A nanobody against the molybdopterin synthase sulfur carrier subunit

The target was the sulfur carrier subunit of molybdopterin synthase from an unclassified Chloroflexota bacterium, or possibly one domain of it. Its site joined a hydrophobic helical patch near the N-terminus to the C-terminal strand and tail, with basic residues along the rim.

Target sequence: MARVRLPTVLRPLAGGATTIPIQASRLDALPAELRARQPKLAERVLAGDSFSEFVSVFVDGEDVRHLGSEVTLGDATEVTLLPAISGG

Starting nanobody: EVQLVESGGGVVQPGGSLRLSCAASGFTISDYPMYWYRQAAGIERELIAAIHSILGTLYVDSVKGRFTISRDNSENTMYLQMNSLRAEDTGLYYCATEKNLDYITDDFYWGQGTLVTVSS

Modelled complex:
Amino acid sequence: MARVRLPTVLRPLAGGATTIPIQASRLDALPAELRARQPKLAERVLAGDSFSEFVSVFVDGEDVRHLGSEVTLGDATEVTLLPAISGG
Amino acid sequence: EVQLVESGGGVVQPGGSLRLSCAASGFTISDYPMYWYRQAAGIERELIAAIHSILGTLYVDSVKGRFTISRDNSENTMYLQMNSLRAEDTGLYYCATEKNLDYITDDFYWGQGTLVTVSS
């Protein structure tokens, strides 16, 4: 199973977990899984059916804006959610 | 140099309240996520609350509804209002912030901690 790695600021929304396992095999299925299994986290990181514009998504360290829409998630894949930082 | 100094700890009865302060210097607190951690004897530090300019305030379930994190940017100071205190809230309370805003590295500046004891 792939996993989502949470930065410190998001961990309270997932019971303090540093990583959460995910069953989705494609990135575009991840938002629906988060709404079903991690509703507190989903409420803060999603906007509708996609990730919020204020949250960057990385797959194995690569910003998904530089990847195609057909991103697959394997057993060793790590997805990182990084909320935007205001100020300098 | 970055410094974080906690204050406001003390001894309080169950059901009581305390307000902790974290005075920051060497950086502007509004530019960084800020955290409260606590550490009971023999246990690792645990994150209990966070404040973030975009995400707002966030709490772990064990303190939600009882604790309130806030900050006063003009004083460069973060606070933790702790209400309805319980014996399990006893511990050393730390404020913290990220050394690097990449969120990948768990490398923090820490204060020295302030002790909270909830006992009858």

Residues are numbered sequentially along each chain, not by an antibody scheme. At the start, the binder's CDR2 lay across target Val9, Pro12, Leu13 and Arg44, while CDR3 reached target Pro7, Arg11 and the stretch around Pro83. All structures and binding changes were computed predictions, with nothing measured in the lab. Each step began from the running best, and only improvements were carried forward.

The first step put tyrosine in place of Leu58, a CDR2 residue resting on target Pro12 and Leu13. Modeling suggested that this loosened binding relative to the starting design. No reliable pose emerged, so crowding by the larger ring was only a possible explanation.

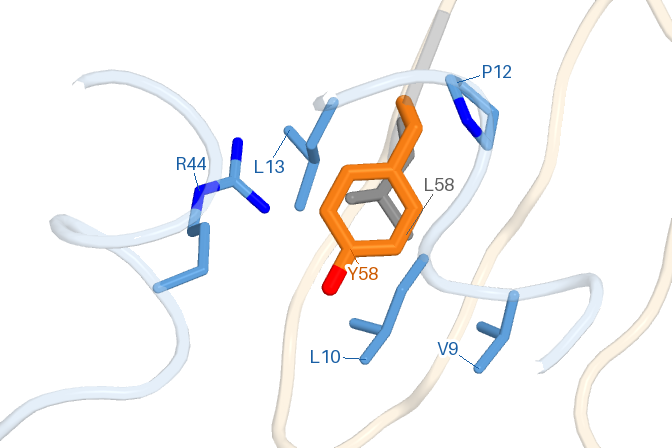
Tyrosine in place of Leu58 near target Val9, Pro12 and Leu13, with the old side chain gray, the new one orange and target residues blue. The close-ups each come from a single predicted structure, whose polar contacts are dashed; the discussion ignores those that don't recur across predictions.

Next came valine in place of Ile104, in CDR3, which only grazed target Arg5. Bearing this mutation, the binder was predicted to bind with about the same strength. Valine grazed the same arginine, suggesting that the deleted carbon had contributed little in this pose.

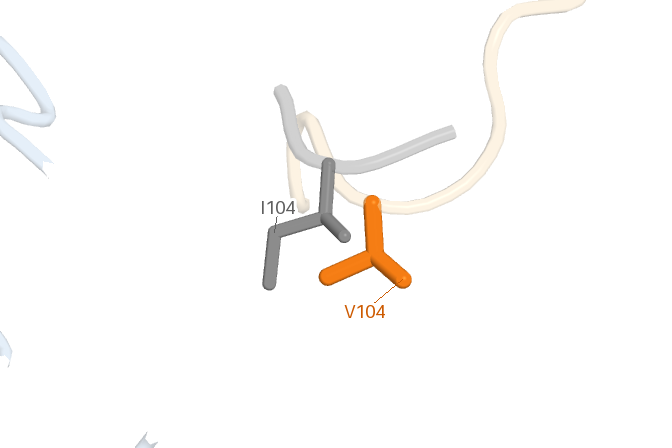
Valine in place of Ile104, with no target residue close enough to be drawn.

Glutamate was tried in place of Asp31, a CDR1 residue brushing the target's tail at Ser86, Gly87 and Gly88. In the model, the variant behaved much like the running best. Glutamate found no stable partner, and binder Ser53 lost its hydrogen bond to target Ser86, apparently at little cost.

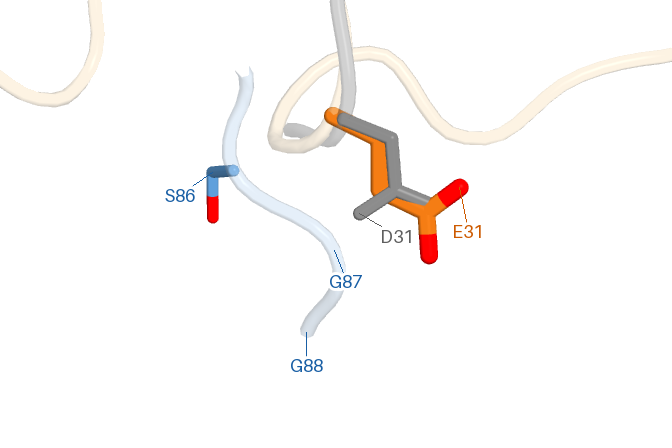
Glutamate in place of Asp31, beside target Ser86, Gly87 and Gly88.

Isoleucine then went in place of Leu58, over target Pro12 and Leu13. With this mutation the binder was predicted to bind more tightly, and it became the running best. Isoleucine kept those contacts and added target Val9, although binder Ser53 lost its bond to target Ser86 and binder Tyr103 left target Pro83. Branching nearer the backbone probably fitted the hydrophobic patch better without adding volume.

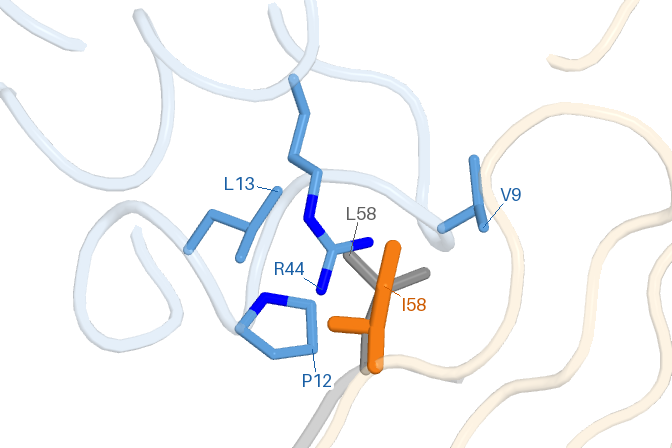
Isoleucine in place of Leu58, with target Val9, Pro12, Leu13 and Arg44.

The following step combined tryptophan in place of Ile58, which covered target Val9, Pro12 and Leu13, with asparagine in place of neighboring Tyr59, which skimmed target Pro12. Predicted binding was far weaker, and the complex could not be modeled with confidence. The bulky indole may have overfilled the patch, but the two mutations were not separated.

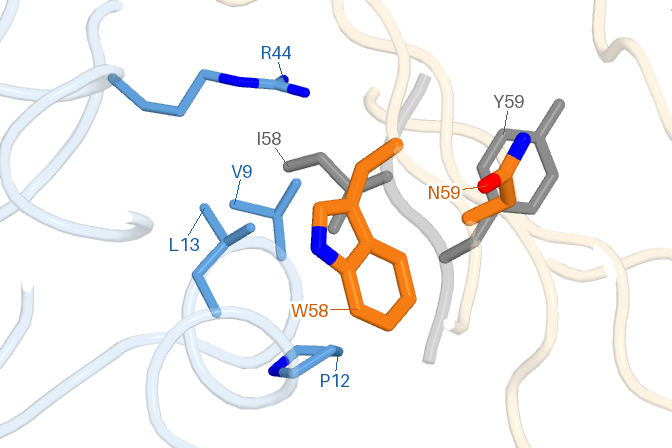
Tryptophan in place of Ile58 and asparagine in place of Tyr59, near target Val9, Pro12 and Leu13.

Arginine in place of Tyr32, a CDR1 residue without a lasting contact, was paired with isoleucine in place of Leu101, which leaned from CDR3 onto target Ile85. The modeled complex suggested tighter binding, and both were kept. Ile101 still met target Ile85, which Arg32 touched lightly. Binder Tyr103 regained target Pro83, while binder Leu55 left target Leu10. A better fit along the target's C-terminal stretch was plausible, though neither mutation could be credited alone.

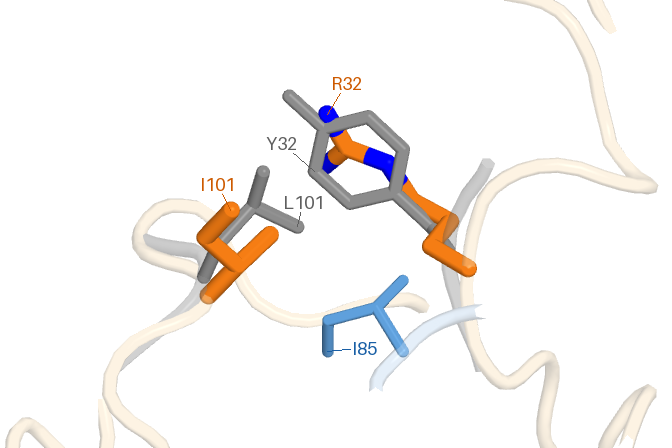
Arginine in place of Tyr32 and isoleucine in place of Leu101, around target Ile85.

Another pair put tryptophan in place of Tyr35 and asparagine in place of Leu55. In CDR1, Tyr35 had covered target Thr8 and Val9 and hydrogen-bonded to the latter's backbone. In CDR2, Leu55 had contacted target Val9, Arg44 and Pro83, with a backbone hydrogen bond to that arginine. Bearing both, the binder was expected to bind far less strongly and had no dependable pose. Losing the tyrosine hydroxyl, enlarging the ring or burying a polar amide could each have contributed.

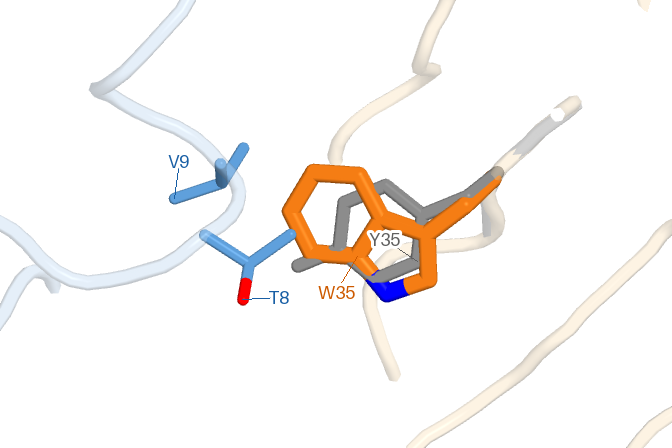
Tryptophan in place of Tyr35, laid onto the earlier design's pose beside target Thr8 and Val9.

Lysine went in place of Ser53, a CDR2 residue by then hydrogen-bonded to the backbone of target Ile85. The variant behaved as a compromised binder in the prediction. Lysine bonded to target Ser86 instead, and binder Ile54 came away from target Ser86 and Gly87, so the long side chain may have displaced the tail.

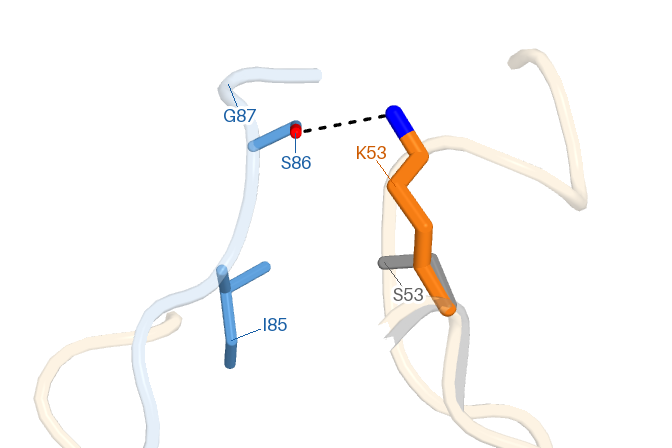
Lysine in place of Ser53, with target Ile85, Ser86 and Gly87.

Leucine in place of Ile54 came with alanine in place of Thr57, both in CDR2. Ile54 had lain against target Phe54, Ala84, Ser86 and Gly87, and the Thr57 backbone had bonded to target Arg44. With both in place, the binder was predicted to bind about as before. Leucine retained only target Phe54 and Ala84, and alanine preserved the backbone bond. Gains nearby, including binder His52 meeting target Pro83, may have offset the losses.

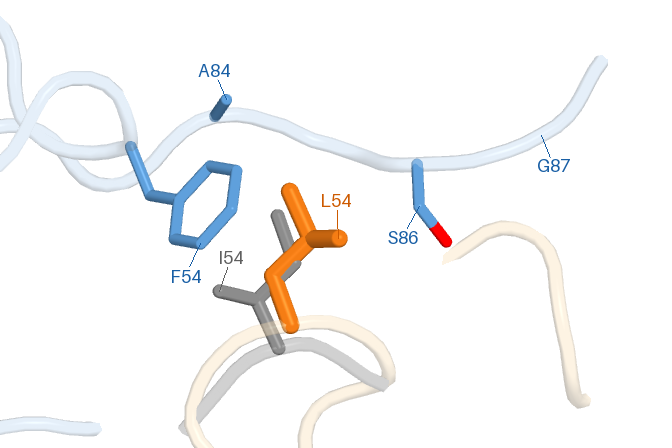
Leucine in place of binder Ile54, with target Phe54, Ala84, Ser86 and Gly87.

Threonine was tried in place of His52, which sat in CDR2 against target Val9 and Ile85 and hydrogen-bonded to the backbone of target Ala84. Computed binding afterward was much weaker. Threonine scarcely reached target Val9, and binder Ser53 and Ile54 lost contacts with the tail. It was probably too short to span helix and tail as the imidazole had.

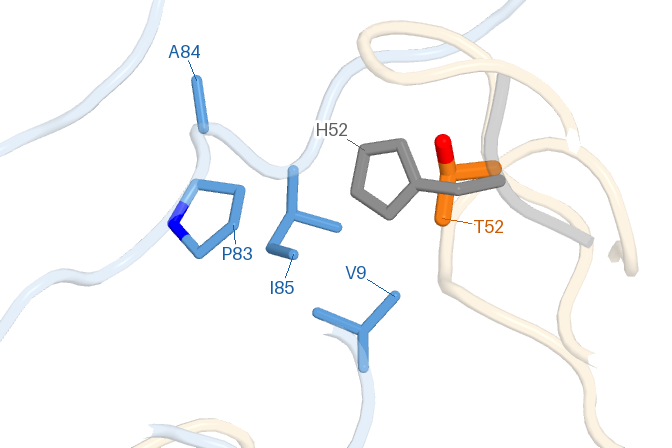
Threonine in place of His52, among target Val9, Pro83, Ala84 and Ile85.

Methionine in place of Arg32 accompanied leucine in place of Glu98, in CDR3. The old residues had brushed target Ile85 and Thr8, respectively. The modeled complex suggested looser binding. Met32 settled on target Ile85, Leu98 grazed it, and binder Ser53 moved its hydrogen bond from that residue's backbone to that of target Gly87. These contacts did not clearly explain the decline.

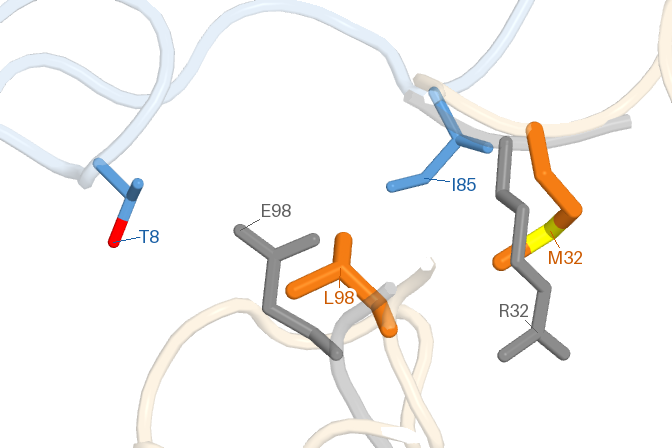
Methionine in place of Arg32 and leucine in place of Glu98, with target Thr8 and Ile85.

Glycine then went in place of binder Ile54, which still contacted target Phe54, Ala84, Ser86 and Gly87. Bearing glycine, the binder was predicted to bind far more strongly and became the running best. Gly54 hardly touched target Phe54, but binder Pro33 gained target Val9 and Pro83, and binder Ala50 also reached Val9. Removing the side chain, or freeing the backbone, probably let the binder seat more closely. The gain came despite losses that included the salt bridge from binder Asp61 to target Lys40.

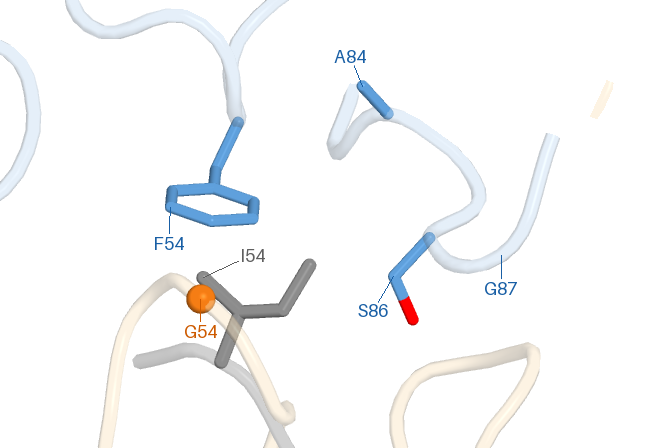
Glycine in place of binder Ile54, with target Phe54, Ala84, Ser86 and Gly87.

Phenylalanine followed in place of binder Gly54, at the edge of target Phe54. The variant was modeled as a poorer binder. Its ring contacted target Phe54, Ala84, Ile85 and Ser86, and the salt bridge returned, but binder Pro33 left target Pro83 and binder Ala50 left target Val9. Close seating seemed to matter more than contacts made by this side chain.

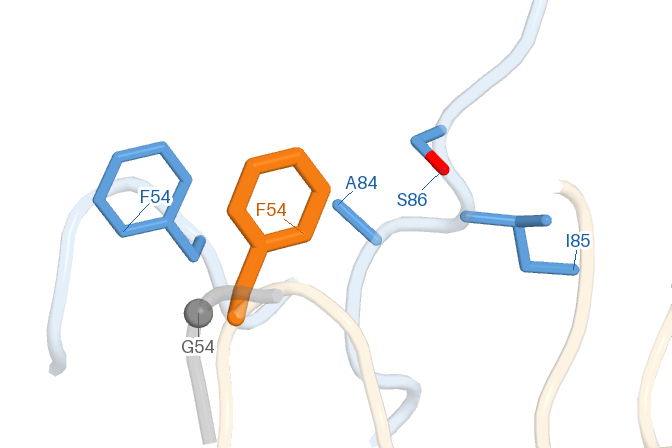
Phenylalanine in place of binder Gly54, with target Phe54, Ala84, Ile85 and Ser86.

Histidine in place of Ile58, on target Val9, Pro12 and Leu13, was combined with glycine in place of Tyr103, a CDR3 residue by then only skimming target Leu82. Predicted binding was far weaker, with no trustworthy pose. Every ring tried at position 58 had accompanied a decline, although removing the tyrosine might also have unsettled CDR3.

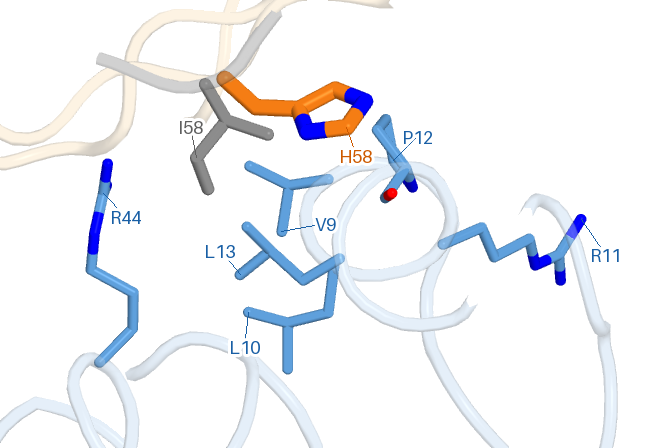
Histidine in place of Ile58, laid onto the earlier design's pose near target Val9, Pro12 and Leu13.

Alanine was next tried alone in place of Thr57, whose backbone bonded to target Arg44. The modeled complex suggested essentially unchanged binding. The bond persisted, as suited an interaction made by the main chain.

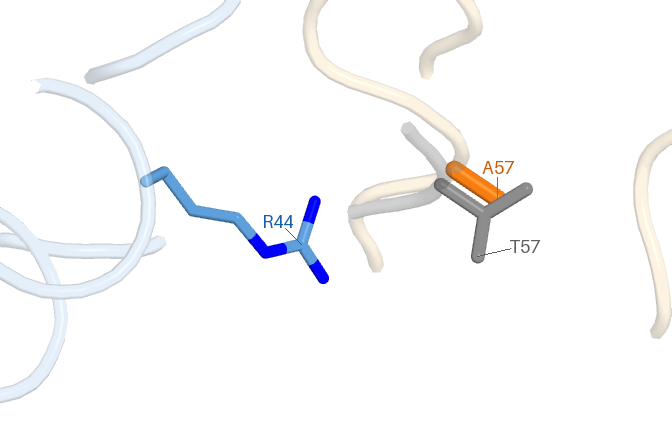
Alanine in place of Thr57, beside target Arg44.

Aspartate went in place of Ile104, which had come to lie against target Arg5, Leu6, Pro7 and Thr80. Bearing this mutation, the binder was expected to bind less strongly. Aspartate formed a salt bridge with target Arg5, which apparently did not repay the lost nonpolar packing.

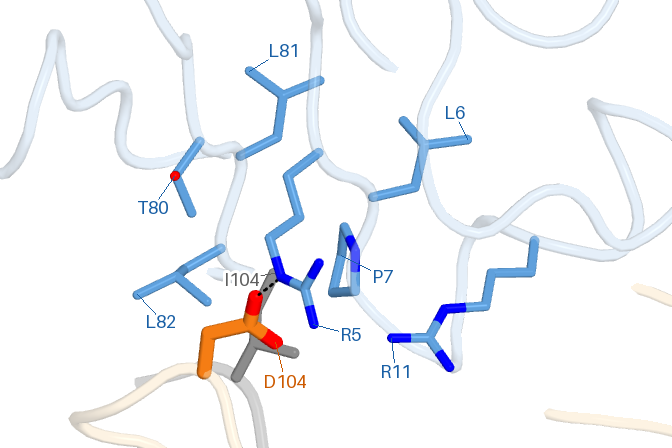
Aspartate in place of Ile104, near target Arg5, Leu6, Pro7 and Thr80.

Glycine was put in place of Asp106, a CDR3 residue whose initial salt bridge with target Arg11 had dwindled to a light touch. The variant behaved as a severely compromised binder in the prediction, and its pose was uncertain. So faint a contact did not explain this; the aspartate may have supported the loop's shape or complemented the basic rim.

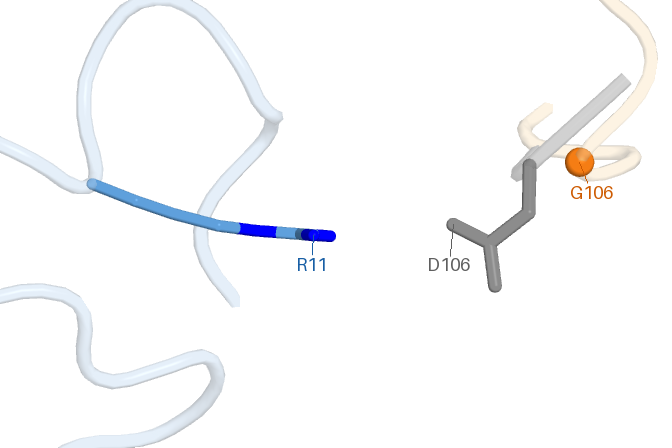
Glycine in place of Asp106, laid onto the earlier design's pose beside target Arg11.

Aspartate was also tried in place of Thr57, the backbone partner of target Arg44. In the model, this variant was a weaker binder. The backbone bond held but no salt bridge appeared. Binder Ile104 lost target Arg5, Leu6 and Pro7 while binder Tyr103 regained target Pro83, suggesting a less favorable placement of CDR3.

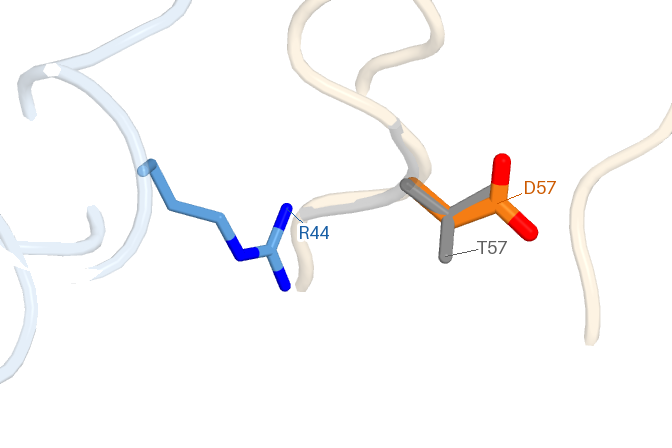
Aspartate in place of Thr57, beside target Arg44.

Methionine went in place of Ala50, a CDR2 residue against target Val9. With this mutation the binder was predicted to bind much more loosely. Methionine reached target Val9 and Pro12, but binder Ile104 again lost target Arg5, Leu6 and Pro7 as binder Tyr103 returned to target Pro83. The longer side chain probably acted as a wedge.

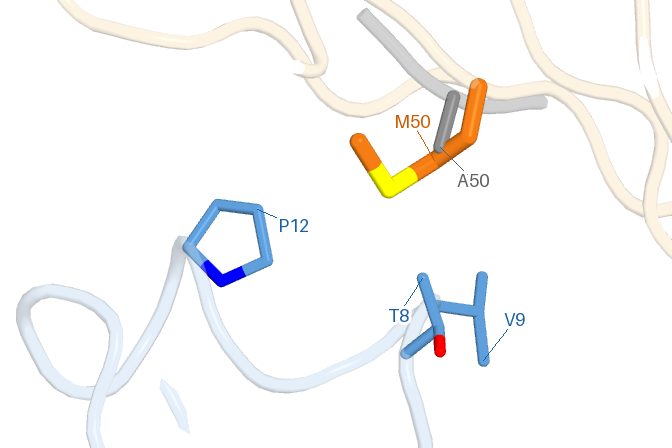
Methionine in place of Ala50, with target Thr8, Val9 and Pro12.

The best design overall carried arginine in place of Tyr32, glycine in place of Ile54, and isoleucine in place of both Leu58 and Leu101. Its interface was modeled with confidence, and its predicted binding was far stronger than at the start.

Final nanobody: EVQLVESGGGVVQPGGSLRLSCAASGFTISDRPMYWYRQAAGIERELIAAIHSGLGTIYVDSVKGRFTISRDNSENTMYLQMNSLRAEDTGLYYCATEKNIDYITDDFYWGQGTLVTVSS

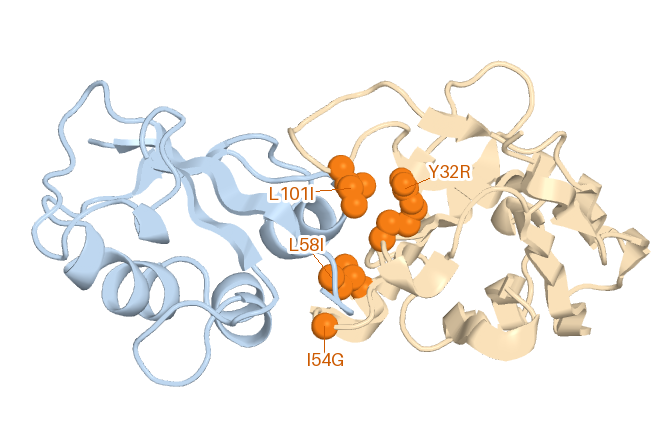
The final complex, with the target pale blue, the binder pale orange and side chains that differ from the start as orange spheres.

The predictions favored a compact, largely nonpolar binder surface seated closely over target Val9, Pro12, Leu13 and Pro83. On the binder, that meant isoleucine at 58, a small residue at 50, glycine at 54, histidine at 52 bonding to the target's backbone, and a hydrophobic residue at 104 against the target's N-terminal stretch. Binder Pro33, Tyr35 and Leu55 also carried the interface, though none was tested alone. Arg32 and Ile101 helped as a pair, Asp106 was worth retaining despite its faint contact, and position 57 accepted threonine or alanine.

The predictions disfavored rings at binder position 58, bulk at 50 or 54, lysine at 53, threonine at 52 and glycine at 106. They also went against aspartate at 57 or 104, despite the neighboring target arginines. New local contacts or charge pairs tended not to pay when they cost close packing across the site.